Side-chain swaps in a minibinder against the chaperone NapD

The starting design was an 85-residue helical minibinder that laid its third helix across the strands of NapD from Marinobacterium. All structures and binding effects described here were inferred by computation, not observed.

Target sequence: MDERLHIASLIVYLRTRHLAGFRRWVTGFGNLEIAMESPEGKLVLVAELPSHGAINALLEQLQERPGVLNAVLVYHEELDASRCEEPLPQPATATDVVRIAGES

Starting design: MRRRRRERRRRERLRRILRRLRRAFRLLRSGEGEDEAREAIEEFGPEMRRRARRFLGGDDEEEIRALAIAIVFIRLIRRLERAAQ

Here is the predicted structure of the unmutated complex.
């Protein structure tokens, strides 16, 4: 039972009229988060995924989204899931350091 | 010119932060470096907030990519810290 956690970051360029719908779509994932966004539609996403295949599938889904002009994988790293507190796949809640809260 | 010099220094500072985060991650993976990792996150947190404000108005692809990499290491460090508790 060798599971690996892949943590990946992606950049998405999105038409601004689609931001609200895109945010809603992202909340449907437990393992995908918008870490940074701009009002101009530049977004940095972070995902926790079980495989390279899942990363590729996510990229395809992003590229098919309404208003997405480009979606690219920037970086990813693997952790041995047996050393992780939360096994795959789980809702992502690690937002306290990298989330941009706008204030406070 | 002054703008090019400031942009170069910002990129160099971000690269230094990335190296520090990567080092902290490697140490935590081997069971060490908890204090170093915490210090790197505390230093980088305000930097991330500041750069996010500039990212919202900026076009520097190198900075955007560097921030995206830093986020991965911060998430990795947080996961390893929780596992160590």
């Amino acid at each position: 039972m060798d599971e690996r956690l892949h943590i990946a970051s992606l950049i998405v360029y999105l038409r601004t009229r689609h931001l609200a719908g895109f945010r809603r779509w992202v909340t449907g994932f437990g393992n995908l988060e918008i870490a940074m966004e701009s009002p101009e539609g530049k977004l940095v996403l972070v995902a926790e995924l079980p495989s390279h295949g899942a990363i590729n599938a996510l990229l395809e889904q992003l590229q098919e989204r309404p208003g997405v002009l480009n979606a690219v994988l920037v970086y990813h790293e693997e952790l041995d899931a047996s050393r992780c507190e939360e096994p795959l796949p789980q809702p992502a809640t690690a937002t306290d350091v990298v989330r941009i809260a706008g204030e406070s | 010119m002054r703008r090019r010099r400031r942009e170069r220094r910002r990129r160099e500072r971000l690269r230094r932060i990335l190296r520090r985060l990567r080092r902290a991650f490697r140490l935590l993976r081997s069971g060490e470096g908890e204090d170093e990792a915490r210090e790197a996150i505390e230093e980088f947190g305000p930097e991330m907030r500041r750069r996010a404000r500039r990212f919202l108005g900026g076009d520097d692809e190198e900075e955007i990519r560097a921030l995206a990499i830093a986020i991965v290491f911060i998430r990795l460090i947080r996961r390893l810290e929780r596992a160590a508790q």

Binder Ile64, Ala68, Ile71, Val72 and Leu76 covered a largely nonpolar surface that included target Ile7, Ile11, Met36, Val46 and Tyr75. Around it, binder Arg29, Arg75 and Arg79 paired with target glutamates, while the loop before helix 3 reached target Pro39 and Lys42.

1. D59A/L76Q was predicted to diminish binding greatly. Binder Asp59, in the loop, had formed a salt bridge with target Lys42, and Leu76 in helix 3 had rested against target Ile7, Glu77 and Leu79. The mutant could not be placed reliably, perhaps through loss of the charge pair, the nonpolar packing or both.

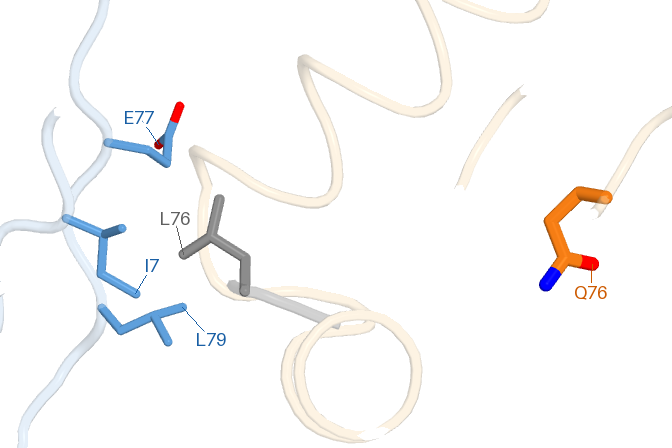
L76Q overlaid on the earlier pose, with the old side chain gray, the new one orange, and target Ile7, Glu77 and Leu79 blue. Each close-up shows one of several predicted models, with close polar atoms joined by dashes; some don't hold up in repeat predictions, and the text doesn't count them.

2. R29Q/E61K was predicted to be neutral and was not kept. In helix 1, Gln29 exchanged the arginine's salt bridge to target Glu77 and hydrogen bond to the Glu78 backbone for a backbone hydrogen bond with target Arg83. Lys61 in helix 3 made no lasting contact. New contacts from binder Leu56 and Leu80 may have compensated.

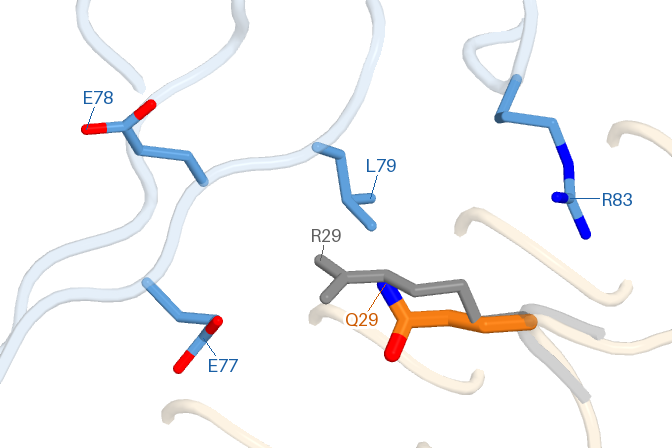
R29Q beside target Glu77, Glu78, Leu79 and Arg83.

3. With I17H/L56A, predicted affinity rose, and this mutant became the running best. Position 17 in helix 1 had no stable target contact before or after. In the loop, Ala56 still met target Pro39, and binder Gly57 gained a backbone hydrogen bond to target Glu40. The smaller side chain may have let the loop settle, although neither swap was tested alone.

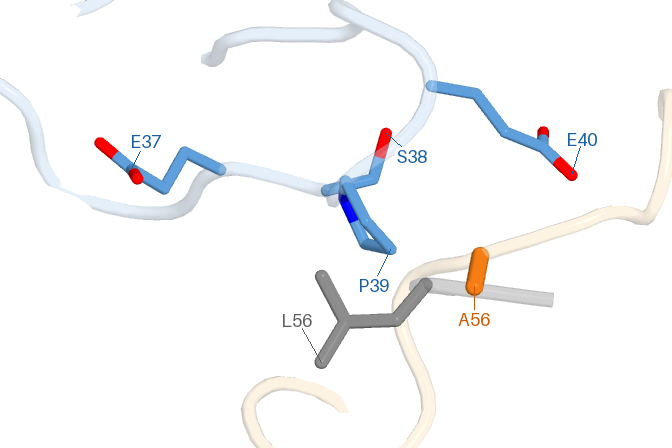
L56A near target Glu37, Ser38, Pro39 and Glu40.

4. The modelled interaction got stronger with I69T/R79H, and both helix 3 swaps were carried forward. Ile69 had touched target Val74 and Tyr75, whereas Thr69 retained only Tyr75. His79 stayed against target Leu5 and replaced the arginine's salt bridge to target Glu48 with packing and a hydrogen bond. A compact polar ring may suit that site, but either swap could have produced the gain.

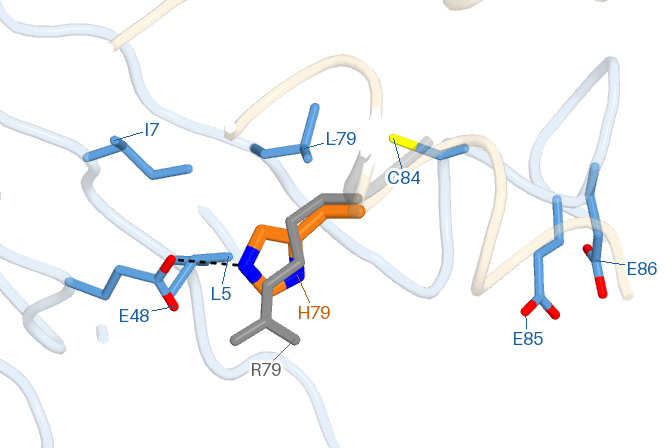
R79H with target residues including Leu5, Ile7 and Glu48.

5. Predicted affinity fell sharply with R20A/F73H. Arg20 in helix 1 had not engaged the target steadily, whereas Phe73 in helix 3 had leaned on target Tyr75. No dependable complex emerged. Histidine may pack less well against tyrosine, though an indirect effect of losing Arg20 could not be excluded.

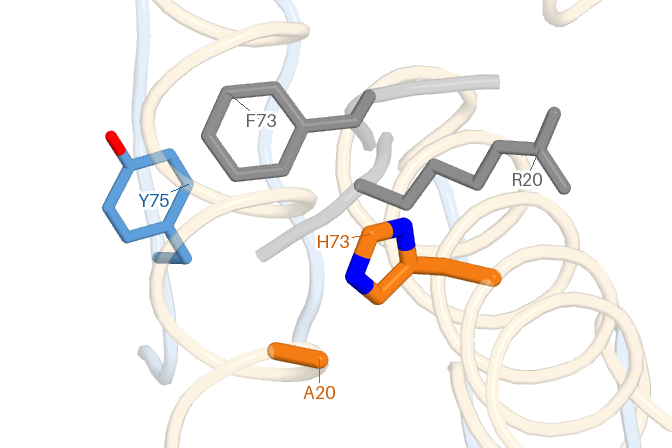
R20A/F73H overlaid on the earlier pose, with target Tyr75.

6. A56L/L80D was predicted to be strongly deleterious. Loop residue Ala56 had only grazed target Ser38 and Glu40, while Leu80 in helix 3 had lain against target Leu79. The mutant's placement was uncertain. Because the starting design had accommodated Leu56, a carboxylate facing the target's leucine seemed the likelier problem.

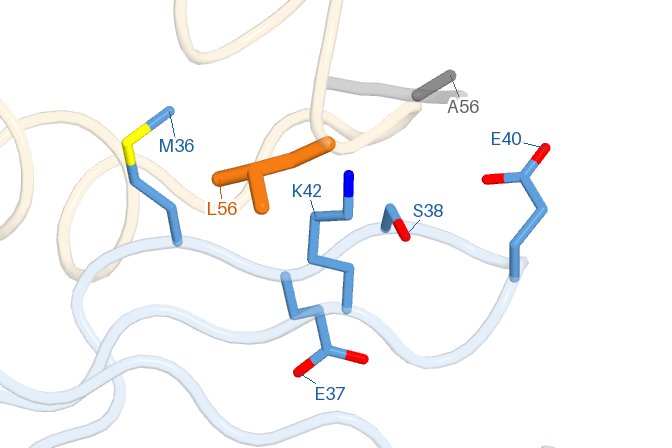
A56L overlaid on the earlier pose, near target Ser38, Glu40 and Lys42.

7. I41V/F55L left predicted affinity essentially unchanged, and the running best stood. Position 41 in helix 2 remained outside the interface. In the loop, Leu55 kept the phenylalanine's contacts with target Met36 and Glu37 but lost Ser38, Lys42 and Val44, suggesting that a smaller hydrophobic group could suffice.

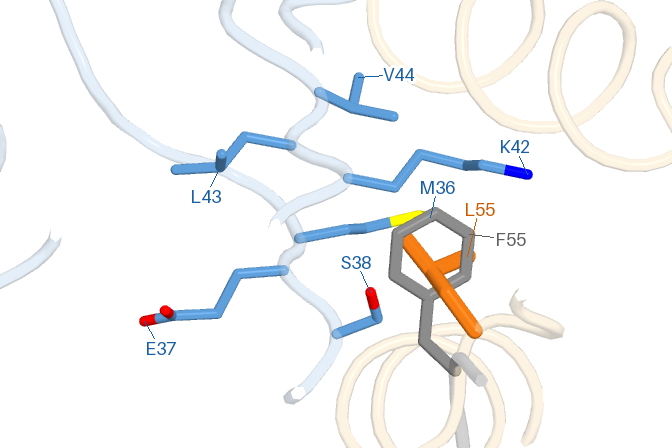
F55L beside target Met36, Glu37, Ser38, Lys42 and Val44.

8. The modelled interaction got much weaker with R65Y/L67E, both in helix 3. Tyr65 kept target Val74 and added Ile11, Glu67 remained against target Met36, and binder His79 lost its packing with target Glu48. Pressing a charge against methionine may have been costly, although the contacts changed too little to settle the cause.

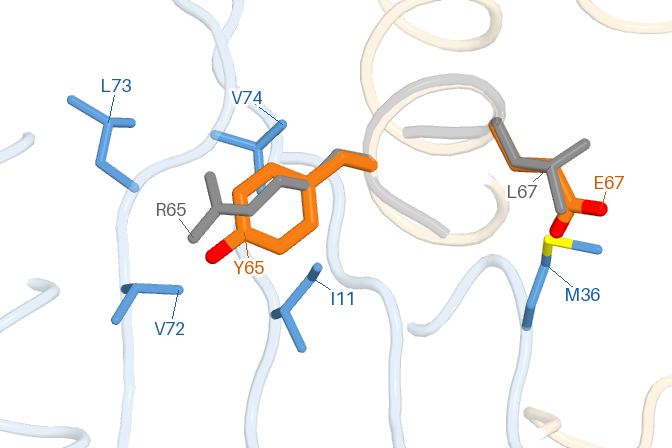
R65Y/L67E with target Ile11, Met36 and Val74.

9. R29I/T69W was predicted to diminish binding severely, and no trustworthy arrangement was found. Isoleucine could not reproduce the bonds from binder Arg29 to target Glu77 and Glu78, and tryptophan may have crowded target Tyr75, where Thr69 had sat. The earlier tolerance of Gln29 suggested that losing arginine was not the whole explanation.

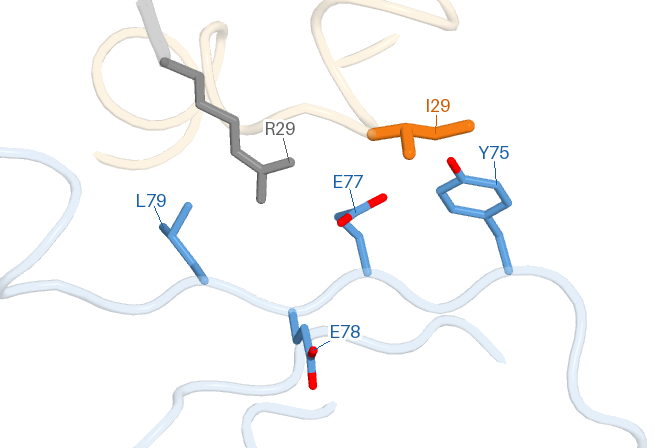
R29I overlaid on the earlier pose, near target Glu77, Glu78 and Leu79.

10. For I71N/R75N, predicted affinity fell steeply. In helix 3, Asn71 kept target Val46 but lost Met36, while Asn75 kept target Ile7 and Val46 but lost the salt bridge to Glu33. Short amides probably covered this nonpolar patch poorly, and they offered no charge to its acidic edge.

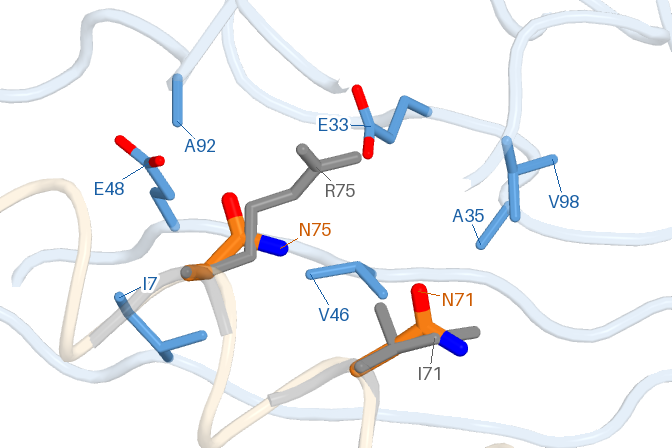
I71N/R75N near target Ile7, Glu33 and Val46, with the old binder overlaid on the new pose.

11. F55Y/V72F was predicted to be highly deleterious. Of the target residues around binder Phe55, Tyr55 retained only Ser38. Phe72 in helix 3 kept the valine's contacts with target Ile7, Ala8, Ser9 and Tyr75 and added His76 and Glu77. However, the binder shifted, and its Ile71 left target Val46, possibly because the ring was too bulky for the centre of the interface.

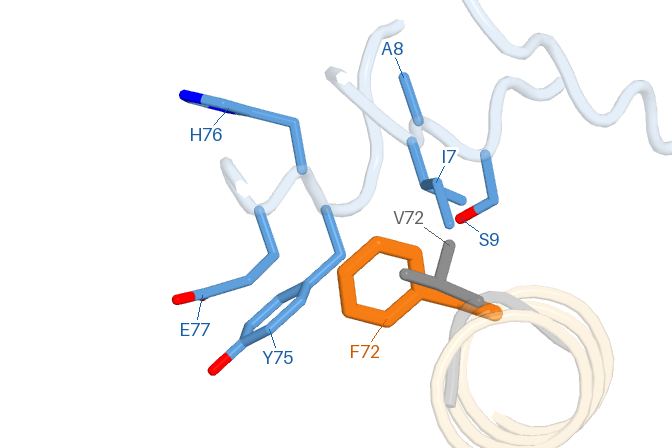
V72F with target Ile7, Ala8, Ser9, Tyr75, His76 and Glu77.

12. With F55Y/R65W, the modelled interaction got weaker. Tyr55 lost target Met36 and Val44, whereas Trp65 added target Ile11 and Val72 to the existing Val74 contact, and binder Glu61 gained a salt bridge to target Lys42. Both Tyr55 mutants had lost that position's contact with Met36, hinting that the hydroxyl fitted poorly.

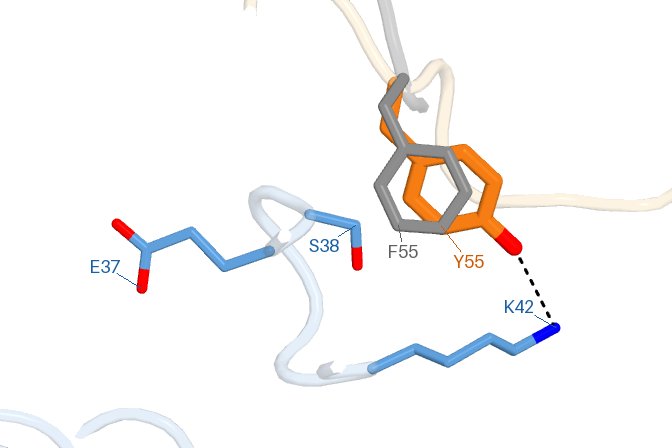
F55Y near target Glu37, Ser38 and Lys42, with the old binder overlaid on the new pose.

13. The predicted effect of F25Y/G58S was neutral, and neither swap was retained. Tyr25 in helix 1 preserved packing with target Glu77 and Leu79 and added a hydrogen bond to Glu77, while loop residue Ser58 gained a backbone hydrogen bond to target Lys42. Binder Arg29 lost its bond to target Glu78, perhaps offsetting these gains.

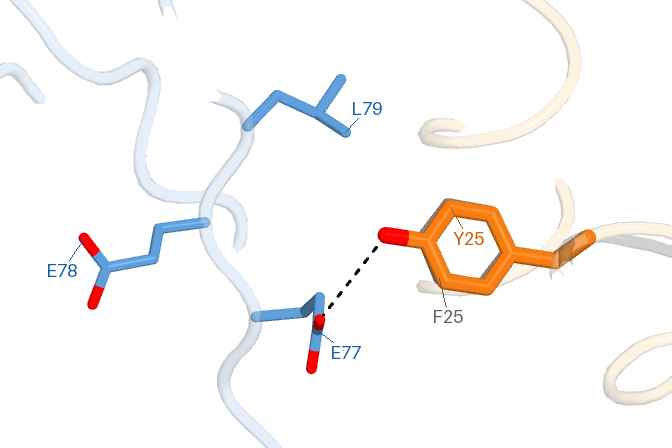
F25Y near target Glu77, Glu78 and Leu79, with the old binder overlaid on the new pose.

14. F55K/F73H brought a large fall in predicted affinity. Binder Phe55 had covered the patch around target Met36 and Val44, and Phe73 had met target Tyr75. The mutant found no well-defined position, plausibly because both sites became more polar and Lys55 would have approached the like charge of target Lys42.

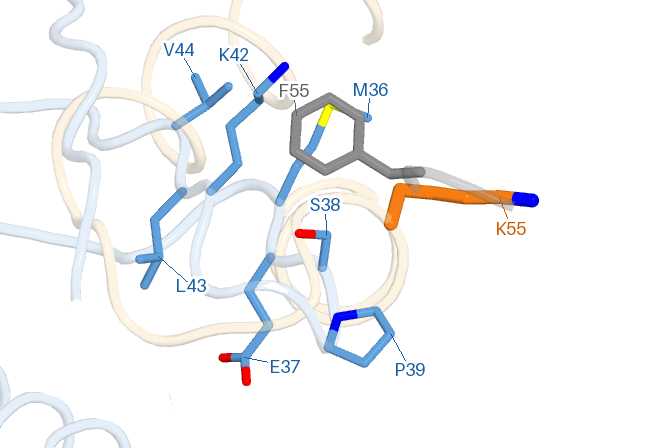
F55K overlaid on the earlier pose, near target Met36, Lys42 and Val44.

15. The modelled interaction became far weaker with R75Q/L76Y, leaving the binding geometry uncertain. Binder Arg75 had paired with target Glu33, and both it and Leu76 had covered target Ile7. Glutamine removed the charge, and tyrosine may have been too large for the space beside target Leu79.

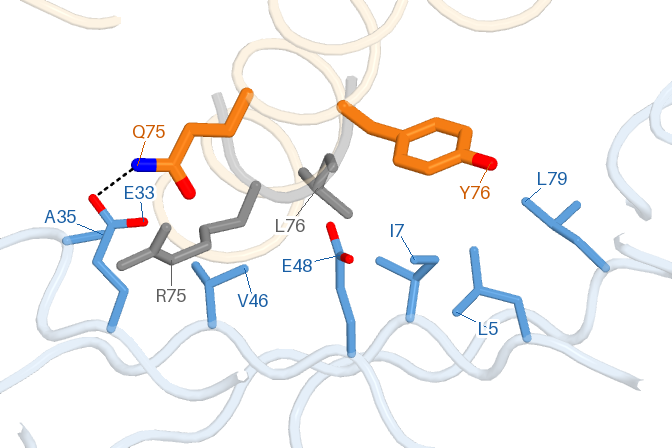
R75Q/L76Y with target Ile7, Glu33, Val46 and Leu79.

16. A68H/F73H was predicted to diminish binding drastically. Ala68 in helix 3 had sat against target Val74, with a backbone hydrogen bond to target Ser9, so histidine probably lacked room. Yet every mutant carrying F73H, opposite target Tyr75, had failed to dock convincingly, including this one, so the cost of His68 remained unknown.

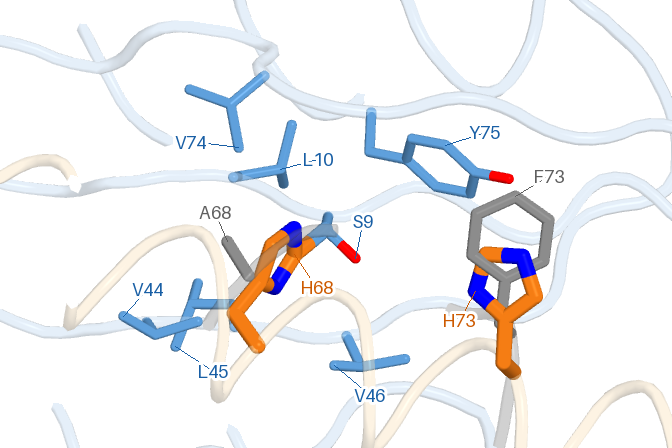
A68H/F73H with target Ser9, Val74 and Tyr75.

17. Predicted affinity held about level with G58D/A83Q, which was not adopted. Loop position 58 made no persistent contact as either residue. Near the end of helix 3, Ala83 had brushed target Glu85 and Gln83 merely brushed target Ser82, consistent with both positions being peripheral.

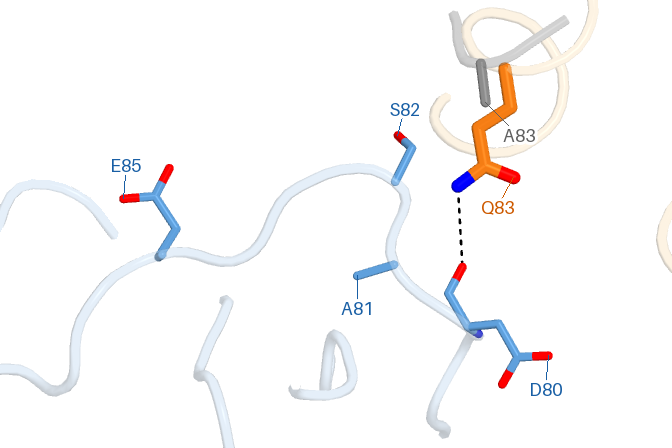
A83Q near target Asp80, Ala81, Ser82 and Glu85.

The best design overall was mutant 4, which carried I17H/L56A/I69T/R79H and had higher predicted affinity than the start, with a confidently modelled interface.

Final design: MRRRRRERRRRERLRRHLRRLRRAFRLLRSGEGEDEAREAIEEFGPEMRRRARRFAGGDDEEEIRALATAIVFIRLIRHLERAAQ

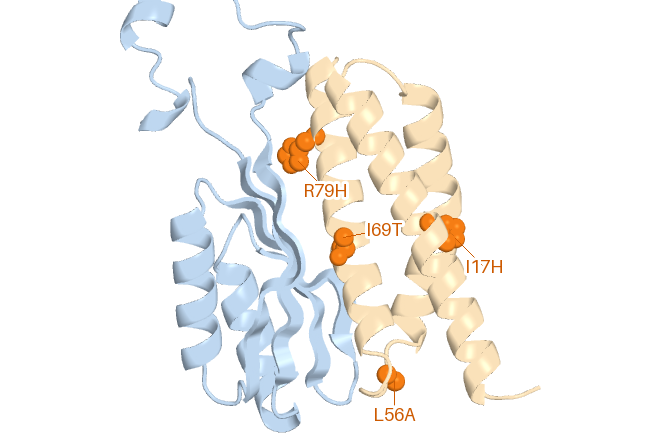
The final complex, with the target pale blue, the binder pale orange and the I17H/L56A/I69T/R79H side chains as orange spheres.

Because swaps came in pairs, preferences at single positions remained inferences. The predictions favored a closely fitting helix 3, with small Ala68 and Val72 over target Ser9 and hydrophobic Leu67, Ile71, Phe73, Leu76 and Leu80 against target Met36, Val46, Tyr75, Ile7 and Leu79. At the acidic edges, they favored Arg75 opposite target Glu33 and His79, introduced with Thr69, opposite target Glu48, while binder position 29 accepted arginine or glutamine. In the loop, they favored phenylalanine or leucine at 55, and Ala56, introduced with His17. They disfavored mutants that put polar or charged groups in place of these hydrophobic residues, or bulky rings at binder positions 65, 68, 69 and 72, even where those rings added contacts.